The target was a SWIM-type zinc finger domain-containing protein from Halobacteriales: MSTTTSYDDALATRPFKHAIDRRDRRALSERLVVLEHGPDVYRVYSEDGTEYLVDIRTPSCTCPDFMYRDADCKHIRRARIEAGEHDLDSLAATVDGTIEKLDDHIANLAAQRAELVRLQRDIDRFGDDA

The starting binder was an antibody Fv: VH: QVQLVQSGAEVKKPGASVKVSCKASGYTFTDHFIHWVRQAPGQGLEWMGYISPDDGYTKYAQNFQDRVTMTRDTSISTAYMELSRLRSDDTAVYYCARFGPGGLAGLFLGYWGQGTTVTVSS VL: DIVMSQSPSSLSASVGDRVTITCKSSQSLRKESFGLNFLAWYQQKPGKSPKLLIYWASSLASGVPDRFSGSGSGTDFTLTISSLQPEDFATYYCQQAGKYSTFGQGTKLEIK

Predicted complex (target, then binder):
């Protein structure tokens, strides 16, 4: 963060959720187990042991997120990642860019804190003649 | 152990509203859709709709679309079904249900609440 | 909307009998991507919540005795109880598990 804090800067504390689709984030971070079932078809197990069938070509999944909402669910995304067919370079670039923005914001806040610490010392010097 | 515990019986007059709660325990509440199904006395099961507790996404059966609202409070792992403009033919047992058990029944209702009797009478 | 029709509406049978209950859907429940049928069977006893028996048309739910079996594909499905036990007298429902789920009207199985 290279300027004074604003409402937009306050929202920067949530850039991961805004910069990465929730389903991509869950596909990367959740403990899913992916096993081959056939050509381009996978069995994906969630942490609670629920089994889903995934076809990465069409794509399709037997989970409610896909079946009810027509979403590219976390299971499809994870199966594509395991098969080497998901655009991880684009996701990595977005994450790297977000980290850079957060590092800039951290540096700005650190500079502001340091200035206040200096001012605190200056105020204390005037209080010494009390 | 997965449990769905529903609120107690209700007696209502025609034109009123009822709000039934379904408190979930034994699993991550936001990971699983909650379905609502009712059963009038001596009648079959009637699907009313579902809610995704994760983001509040809902789908309602057509004949309830105007009168039903499904909500949730993730801080207390509780789903709600509210039915408005009650009629005498809304007298029924109302169930909440969830998919499972894990590993076998990914789209089918394996966990059910105990049911909530709602009686609508003049 | 998919209409689910069960047959018969009720039947009487004795312990040890073989029983079949049919369920027909107004549209195919088969998903071509996986070859799976989005149909389930439930058992309900008076005053109790429904209990899942069969999912994916033919898979037995956990803890359900193997005298229960499901068969069929597309629009025509059958629940079979190979040798009735006293605890099997109940009402049975089929369900299609699409975006707008629907249940059959039920089949009441009574002791003769």
């Amino acid at each position: 963060m290279s300027t004074t804090t604003s409402y937009d800067d306050a929202l920067a504390t949530r850039p991961f959720k805004h910069a990465i689709d929730r389903r991509d984030r869950r596909a990367l971070s959740e403990r899913l187990v992916v096993l081959e079932h056939g050509p381009d078809v996978y069995r994906v197990y969630s942490e609670d042991g629920t089994e889903y069938l995934v076809d990465i070509r069409t794509p399709s999944c037997t989970c409610p997120d896909f079946m009810y909402r027509d979403a590219d669910c976390k299971h499809i995304r994870r199966a594509r990642i395991e098969a080497g067919e998901h655009d991880l370079d684009s996701l990595a670039a977005t994450v790297d860019g977000t980290i850079e923005k957060l590092d800039d914001h951290i540096a700005n806040l650190a500079a502001q804190r340091a200035e206040l610490v200096r001012l605190q010392r200056d105020i204390d010097r005037f209080g010494d003649d009390a | 152990q997965v449990q769905l515990v529903q609120s107690g019986a209700e007696v209502k007059k025609p034109g009123a509203s009822v709000k039934v709660s379904c408190k979930a325990s034994g699993y991550t509440f936001t990971d699983h859709f909650i379905h609502w199904v009712r059963q009038a006395p001596g009648q079959g099961l009637e699907w009313m709709g579902y809610i995704s507790p994760d983001d509040g996404y809902t789908k309602y059966a057509q004949n309830f679309q105007d009168r039903v609202t499904m909500t949730r409070d993730t801080s207390i792992s509780t789903a709600y079904m509210e039915l408005s403009r009650l009629r005498s033919d809304d007298t029924a047992v109302y169930y909440c249900a969830r998919f499972g058990p894990g590993g076998l029944a990914g789209l089918f209702l394996g966990y059910w609440g105990q049911g909530t009797t709602v009686t609508v009478s003049s | 909307d998919i209409v689910m029709s069960q047959s018969p509406s009720s039947l009487s049978a004795s312990v040890g009998d073989r029983v079949t209950i049919t369920c027909k859907s107004s549209q195919s429940l088969r998903k071509e991507s996986f070859g799976l049928n989005f149909l389930a069977w439930y058992q309900q006893k008076p005053g109790k919540s429904p209990k899942l028996l069969i999912y994916w048309a033919s898979s037995l739910a956990s803890g359900v005795p193997d005298r229960f079996s499901g068969s069929g594909s597309g629009t025509d499905f059958t629940l079979t109880i190979s040798s009735l036990q006293p605890e099997d007298f109940a009402t049975y429902y089929c369900q299609q598990a699409g975006k707008y789920s629907t249940f059959g009207q039920g089949t009441k199985l009574e002791i003769k």

The site combined a helical stretch presenting P64, M67, Y68 and R69, the helical arginines R22 and R26, and strands and loops running from D48 to C63. Binder residues carry VH or VL throughout, unprefixed residues belong to the target, and numbering is sequential along each chain. All structures and binding outcomes were predictions from modelled interfaces, not measurements.

The first variant, VH G102→L with VL F34→K, was a far poorer predicted binder than the start. VL F34 in CDR-L1 had rested across L53, V54, D55, S60, C61 and T62, while VH G102 only grazed G49 and T50. Lysine probably replaced the broad ring badly, but the variant could not be placed reliably, and either mutation could have been responsible.

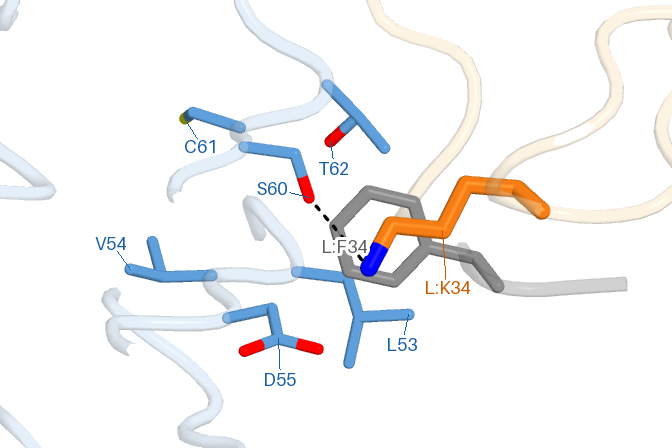
VL F34→K beside L53–D55 and S60–T62, with the old side chain gray, the new one orange and target residues blue. Dashes in these pictures mark polar contacts in a single prediction; a bond that most other predictions lack is treated as absent in the text.

Pairing VH D54→P with VL W56→Y was predicted to be severely damaging. VH D54 in CDR-H2 had formed salt bridges with R22 and R26, and VL W56 had leaned on T62. Proline removes the charge and constrains the backbone, while tyrosine offers a smaller ring, though no dependable complex emerged to show their effects.

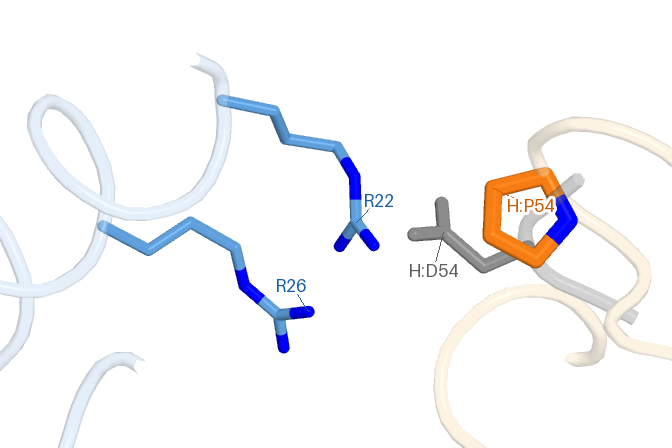
VH D54→P beside target R22 and R26.

VL L36→N alone came out far behind the start in the prediction. The leucine had only brushed L53 and T62, and the variant's placement was uncertain, so contacts did not explain the loss. Leucine may have helped hold CDR-L1 in shape.

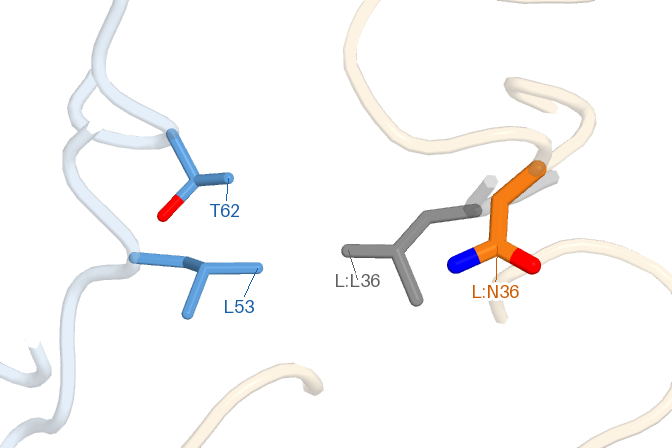
VL L36→N near target L53 and T62.

With VH G103→L and VL L36→Y, the Fv was predicted to bind more weakly than the start. Both original residues had made glancing contacts, the glycine with G49, T50 and E51. Larger side chains may have disturbed either loop, but the model settled on no clear arrangement.

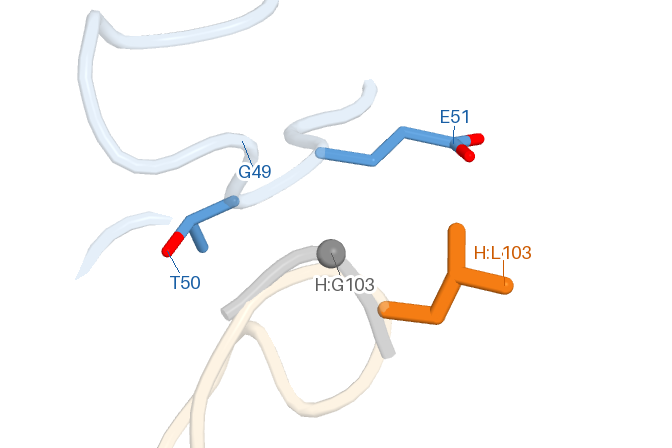
VH G103→L, overlaid on the earlier design's pose, near target G49, T50 and E51.

VL F34→W together with VL L36→Y gave a much poorer predicted binder. Both mutations enlarged residues facing L53 and T62, so crowding was plausible, although there was again no reliable structure. The start remained the best design so far.

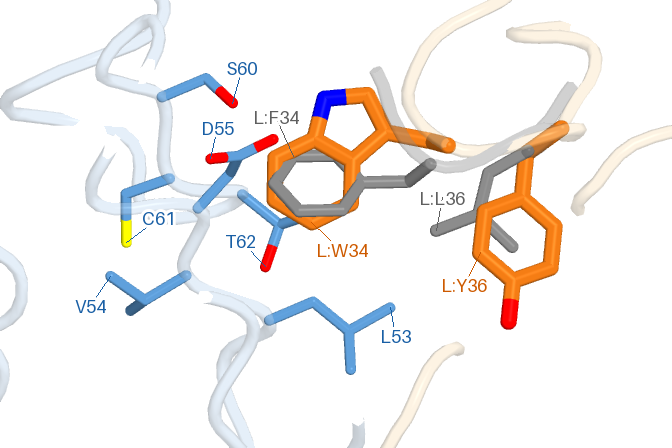
VL F34→W and VL L36→Y beside target L53–D55 and S60–T62.

VH S52→D with VL K31→L came out ahead in the prediction, and both were kept. Where serine had hardly reached R69, aspartate formed a salt bridge. Leucine kept the lysine's contact with M67, giving the methionine a nonpolar partner. Nearby, VH F33 gained contact with R69, VH L107 reached M67 and VH Y50 hydrogen-bonded to the Y68 backbone, while VH D31, VH H32 and VH H35 lost contacts. Both mutations made chemical sense, and their contributions could not be separated.

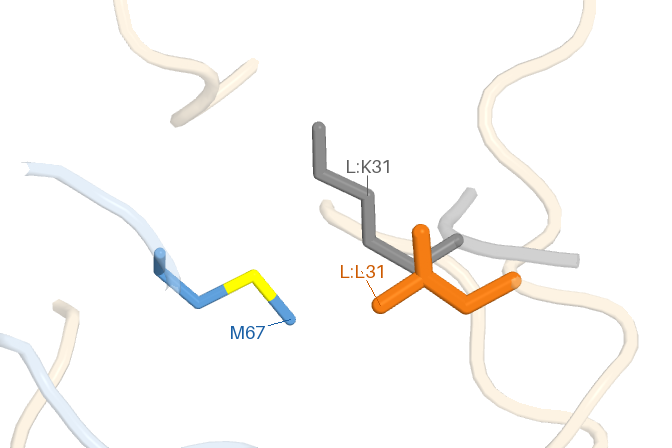
VL K31→L beside target M67.

On that background, VH D55→Y was predicted to be damaging. Tyrosine still lay against R69 but could not keep the salt bridge; VH Y57 also lost contact with R69, and VH F33 with P64. Charge seemed to matter more here than added surface.

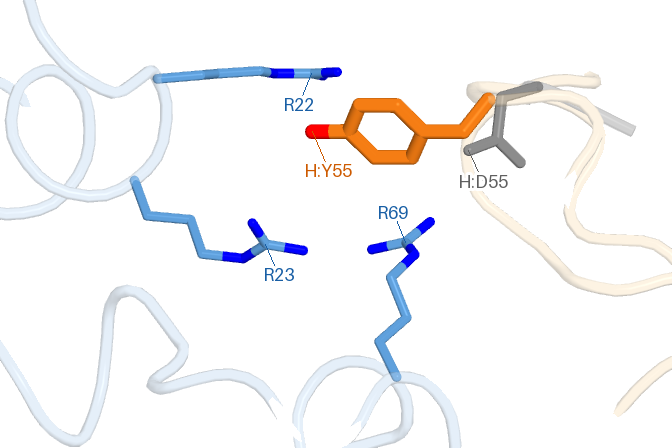
VH D55→Y among target R22, R23 and R69.

VH P101→T produced a better predicted binder and was carried forward. The CDR-H3 proline had made no persistent contact, whereas threonine settled against D48. VH H35 returned to Y68 and VH D54 gained a salt bridge to R22, although VH D31 approached the like-charged E30 and CDR-L1 gave up some contacts. The benefit may have come from the new contact, a freer backbone, or both.

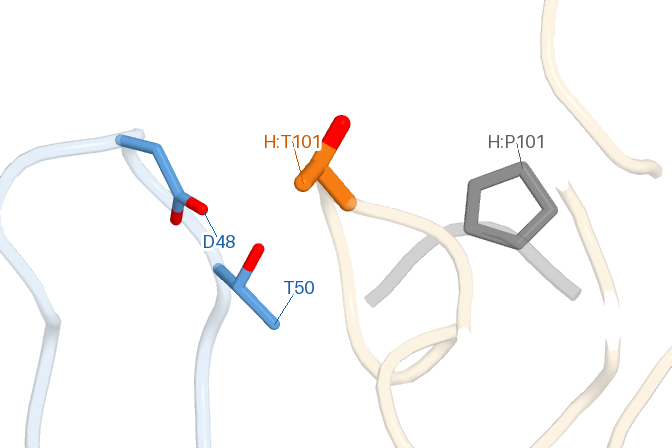
VH P101→T near target D48 and T50.

The variant carrying VH F33→M and VL F34→N was predicted to bind far more weakly than the best design so far. Methionine preserved the contacts with P64, Y68 and R69, but asparagine let go of the whole patch that VL F34 had covered. CDR-H3 also lost its hold on D48 and T50. This pointed toward the VL mutation without isolating it.

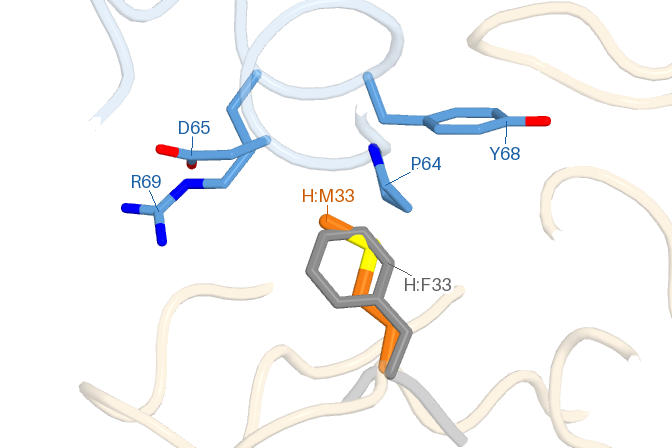
VH F33→M beside target P64, D65, Y68 and R69.

VH D54→E was predicted to be tolerated, with no clear gain, and was not kept. Aspartate had formed salt bridges to both R22 and R26; glutamate touched both but bridged only R26. Either acid apparently suited this basic patch.

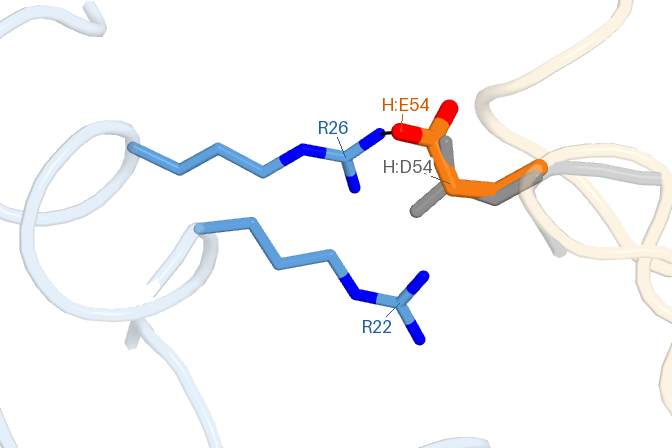
VH D54→E beside target R22 and R26.

Combining VH F99→P with VL S33→Q was predicted to be advantageous, and this became the best design so far. Proline gave up the ring's contact with Y68 and only skimmed P64, while glutamine lay against S60, which serine had scarcely reached. VH H35 gained a hydrogen bond to Y68 and VH T30 one to R26, as the VL A97 backbone lost its bond to Y68. Removing the ring may have let Y68 reseat, but the glutamine could also have supplied the gain.

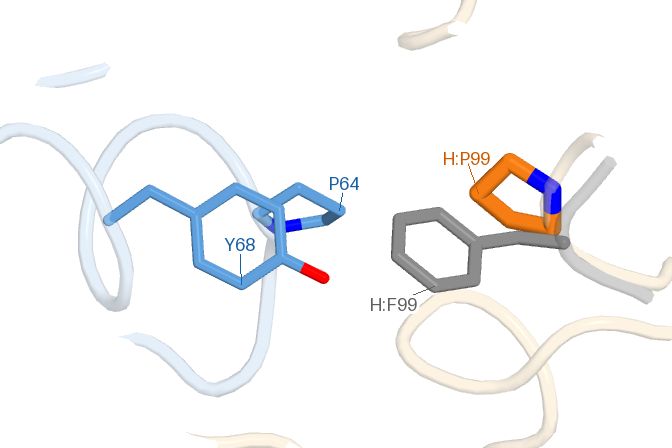
VH F99→P near target P64 and Y68.

VH F33→W came out about level in the prediction, so phenylalanine stayed. Tryptophan met the same P64, Y68 and R69, suggesting room for a larger ring but little use for it.

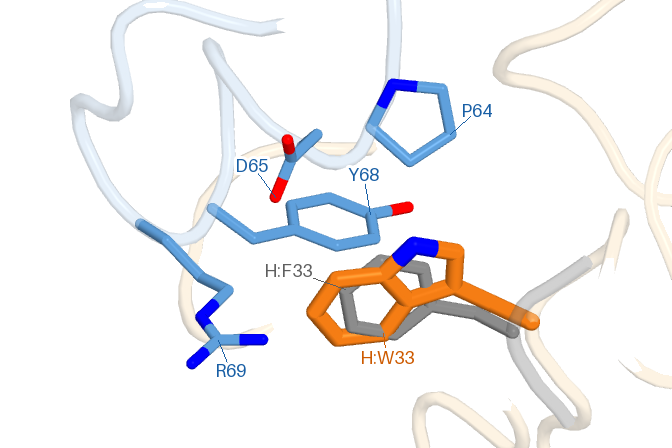
VH F33→W beside target P64, D65, Y68 and R69.

Tried again on the updated design, VH D55→Y was a poorer predicted binder. The aspartate by now formed salt bridges with both R22 and R69. Tyrosine spread across those arginines and R23, but neutral contact apparently could not replace charge pairing, and VH F33 lost touch with R69.

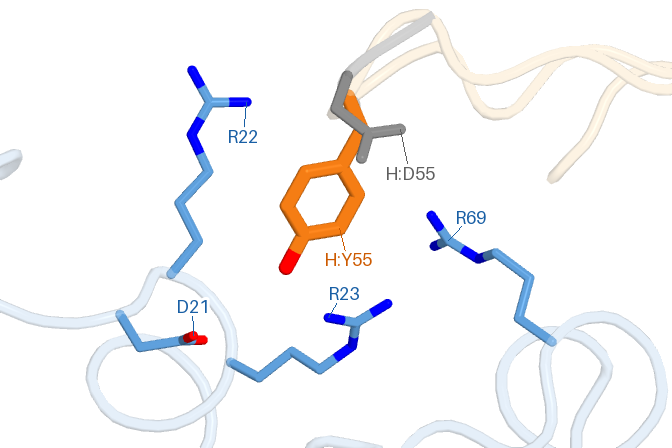
VH D55→Y among target D21, R22, R23 and R69.

VH G100→R fell behind in the prediction. Glycine had sat at the edge of T50, and arginine found no lasting partner. VH T30 lost its hydrogen bond to R26, but others formed elsewhere, so the contacts gave no clear explanation.

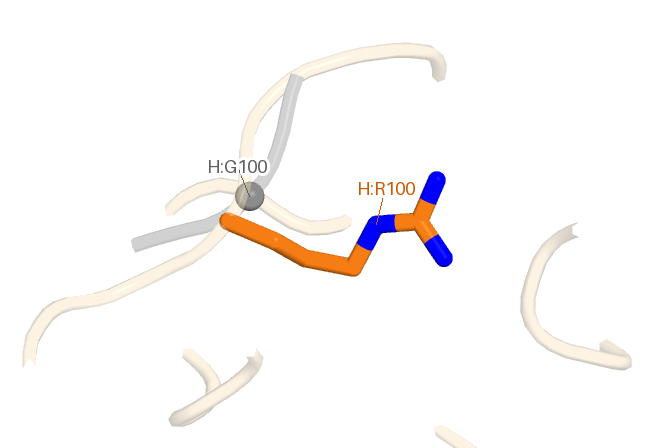
VH G100→R, with no target residue close enough to be drawn.

VH D55→W with VH G102→N was predicted to bind much more weakly. Tryptophan lay on R22 and R23, forfeiting the salt bridges to R22 and R69, and asparagine lost the glycine's backbone hydrogen bond to T50. Hydrogen bonds from VH T30 and VH K59 went too. Both mutations plausibly contributed.

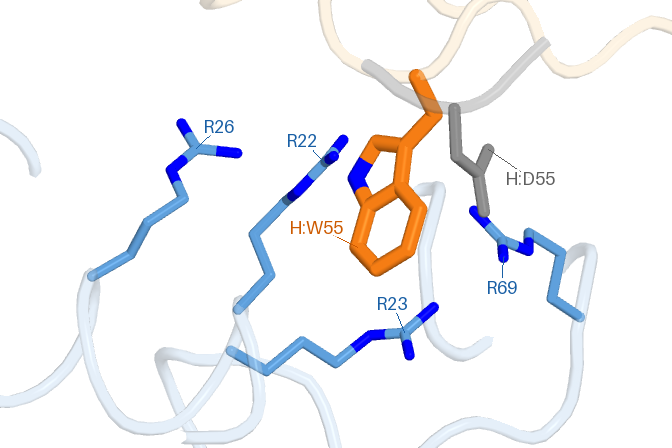
VH D55→W among target R22, R23, R26 and R69.

The best design overall, a far better predicted binder than the start, carried VH S52→D, VH F99→P, VH P101→T, VL K31→L and VL S33→Q: VH: QVQLVQSGAEVKKPGASVKVSCKASGYTFTDHFIHWVRQAPGQGLEWMGYIDPDDGYTKYAQNFQDRVTMTRDTSISTAYMELSRLRSDDTAVYYCARPGTGGLAGLFLGYWGQGTTVTVSS VL: DIVMSQSPSSLSASVGDRVTITCKSSQSLRLEQFGLNFLAWYQQKPGKSPKLLIYWASSLASGVPDRFSGSGSGTDFTLTISSLQPEDFATYYCQQAGKYSTFGQGTKLEIK

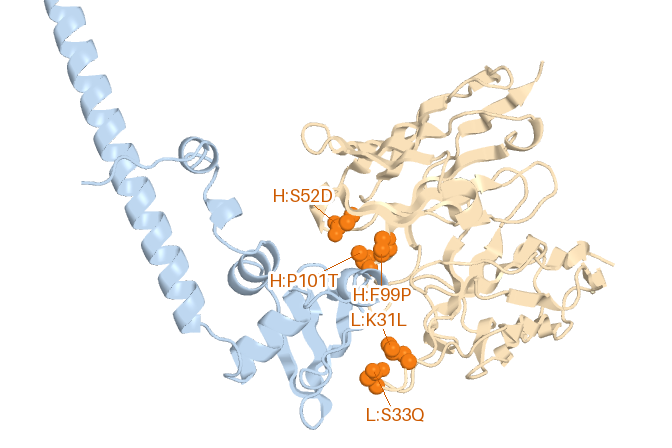
The final complex, with the target pale blue, the binder pale orange and side chains that differ from the start as orange spheres.

Against this target, the predictions favored acidic side chains at VH 52, 54 and 55, facing R22, R26 and R69. Around P64, M67 and Y68 they favored aromatic or nonpolar packing from VH F33, VH Y50, VH L107, VL L31 and VL F38, supported by a hydrogen bond from VH H35 and a salt bridge from VL K99 to D70. Along the strands, the preferred design placed VL F34 over the patch around L53 and T62, VH T101 against D48 and VH L104 on E51–L53, with VH G102 and VH G103 bonding through their backbones. The changes to avoid, by these predictions, were an aromatic at VH 55, asparagine at VL 36 and arginine at VH 100. Replacing VL F34, VH G102 or VH G103 also looked unfavorable, though each was tested only alongside another mutation.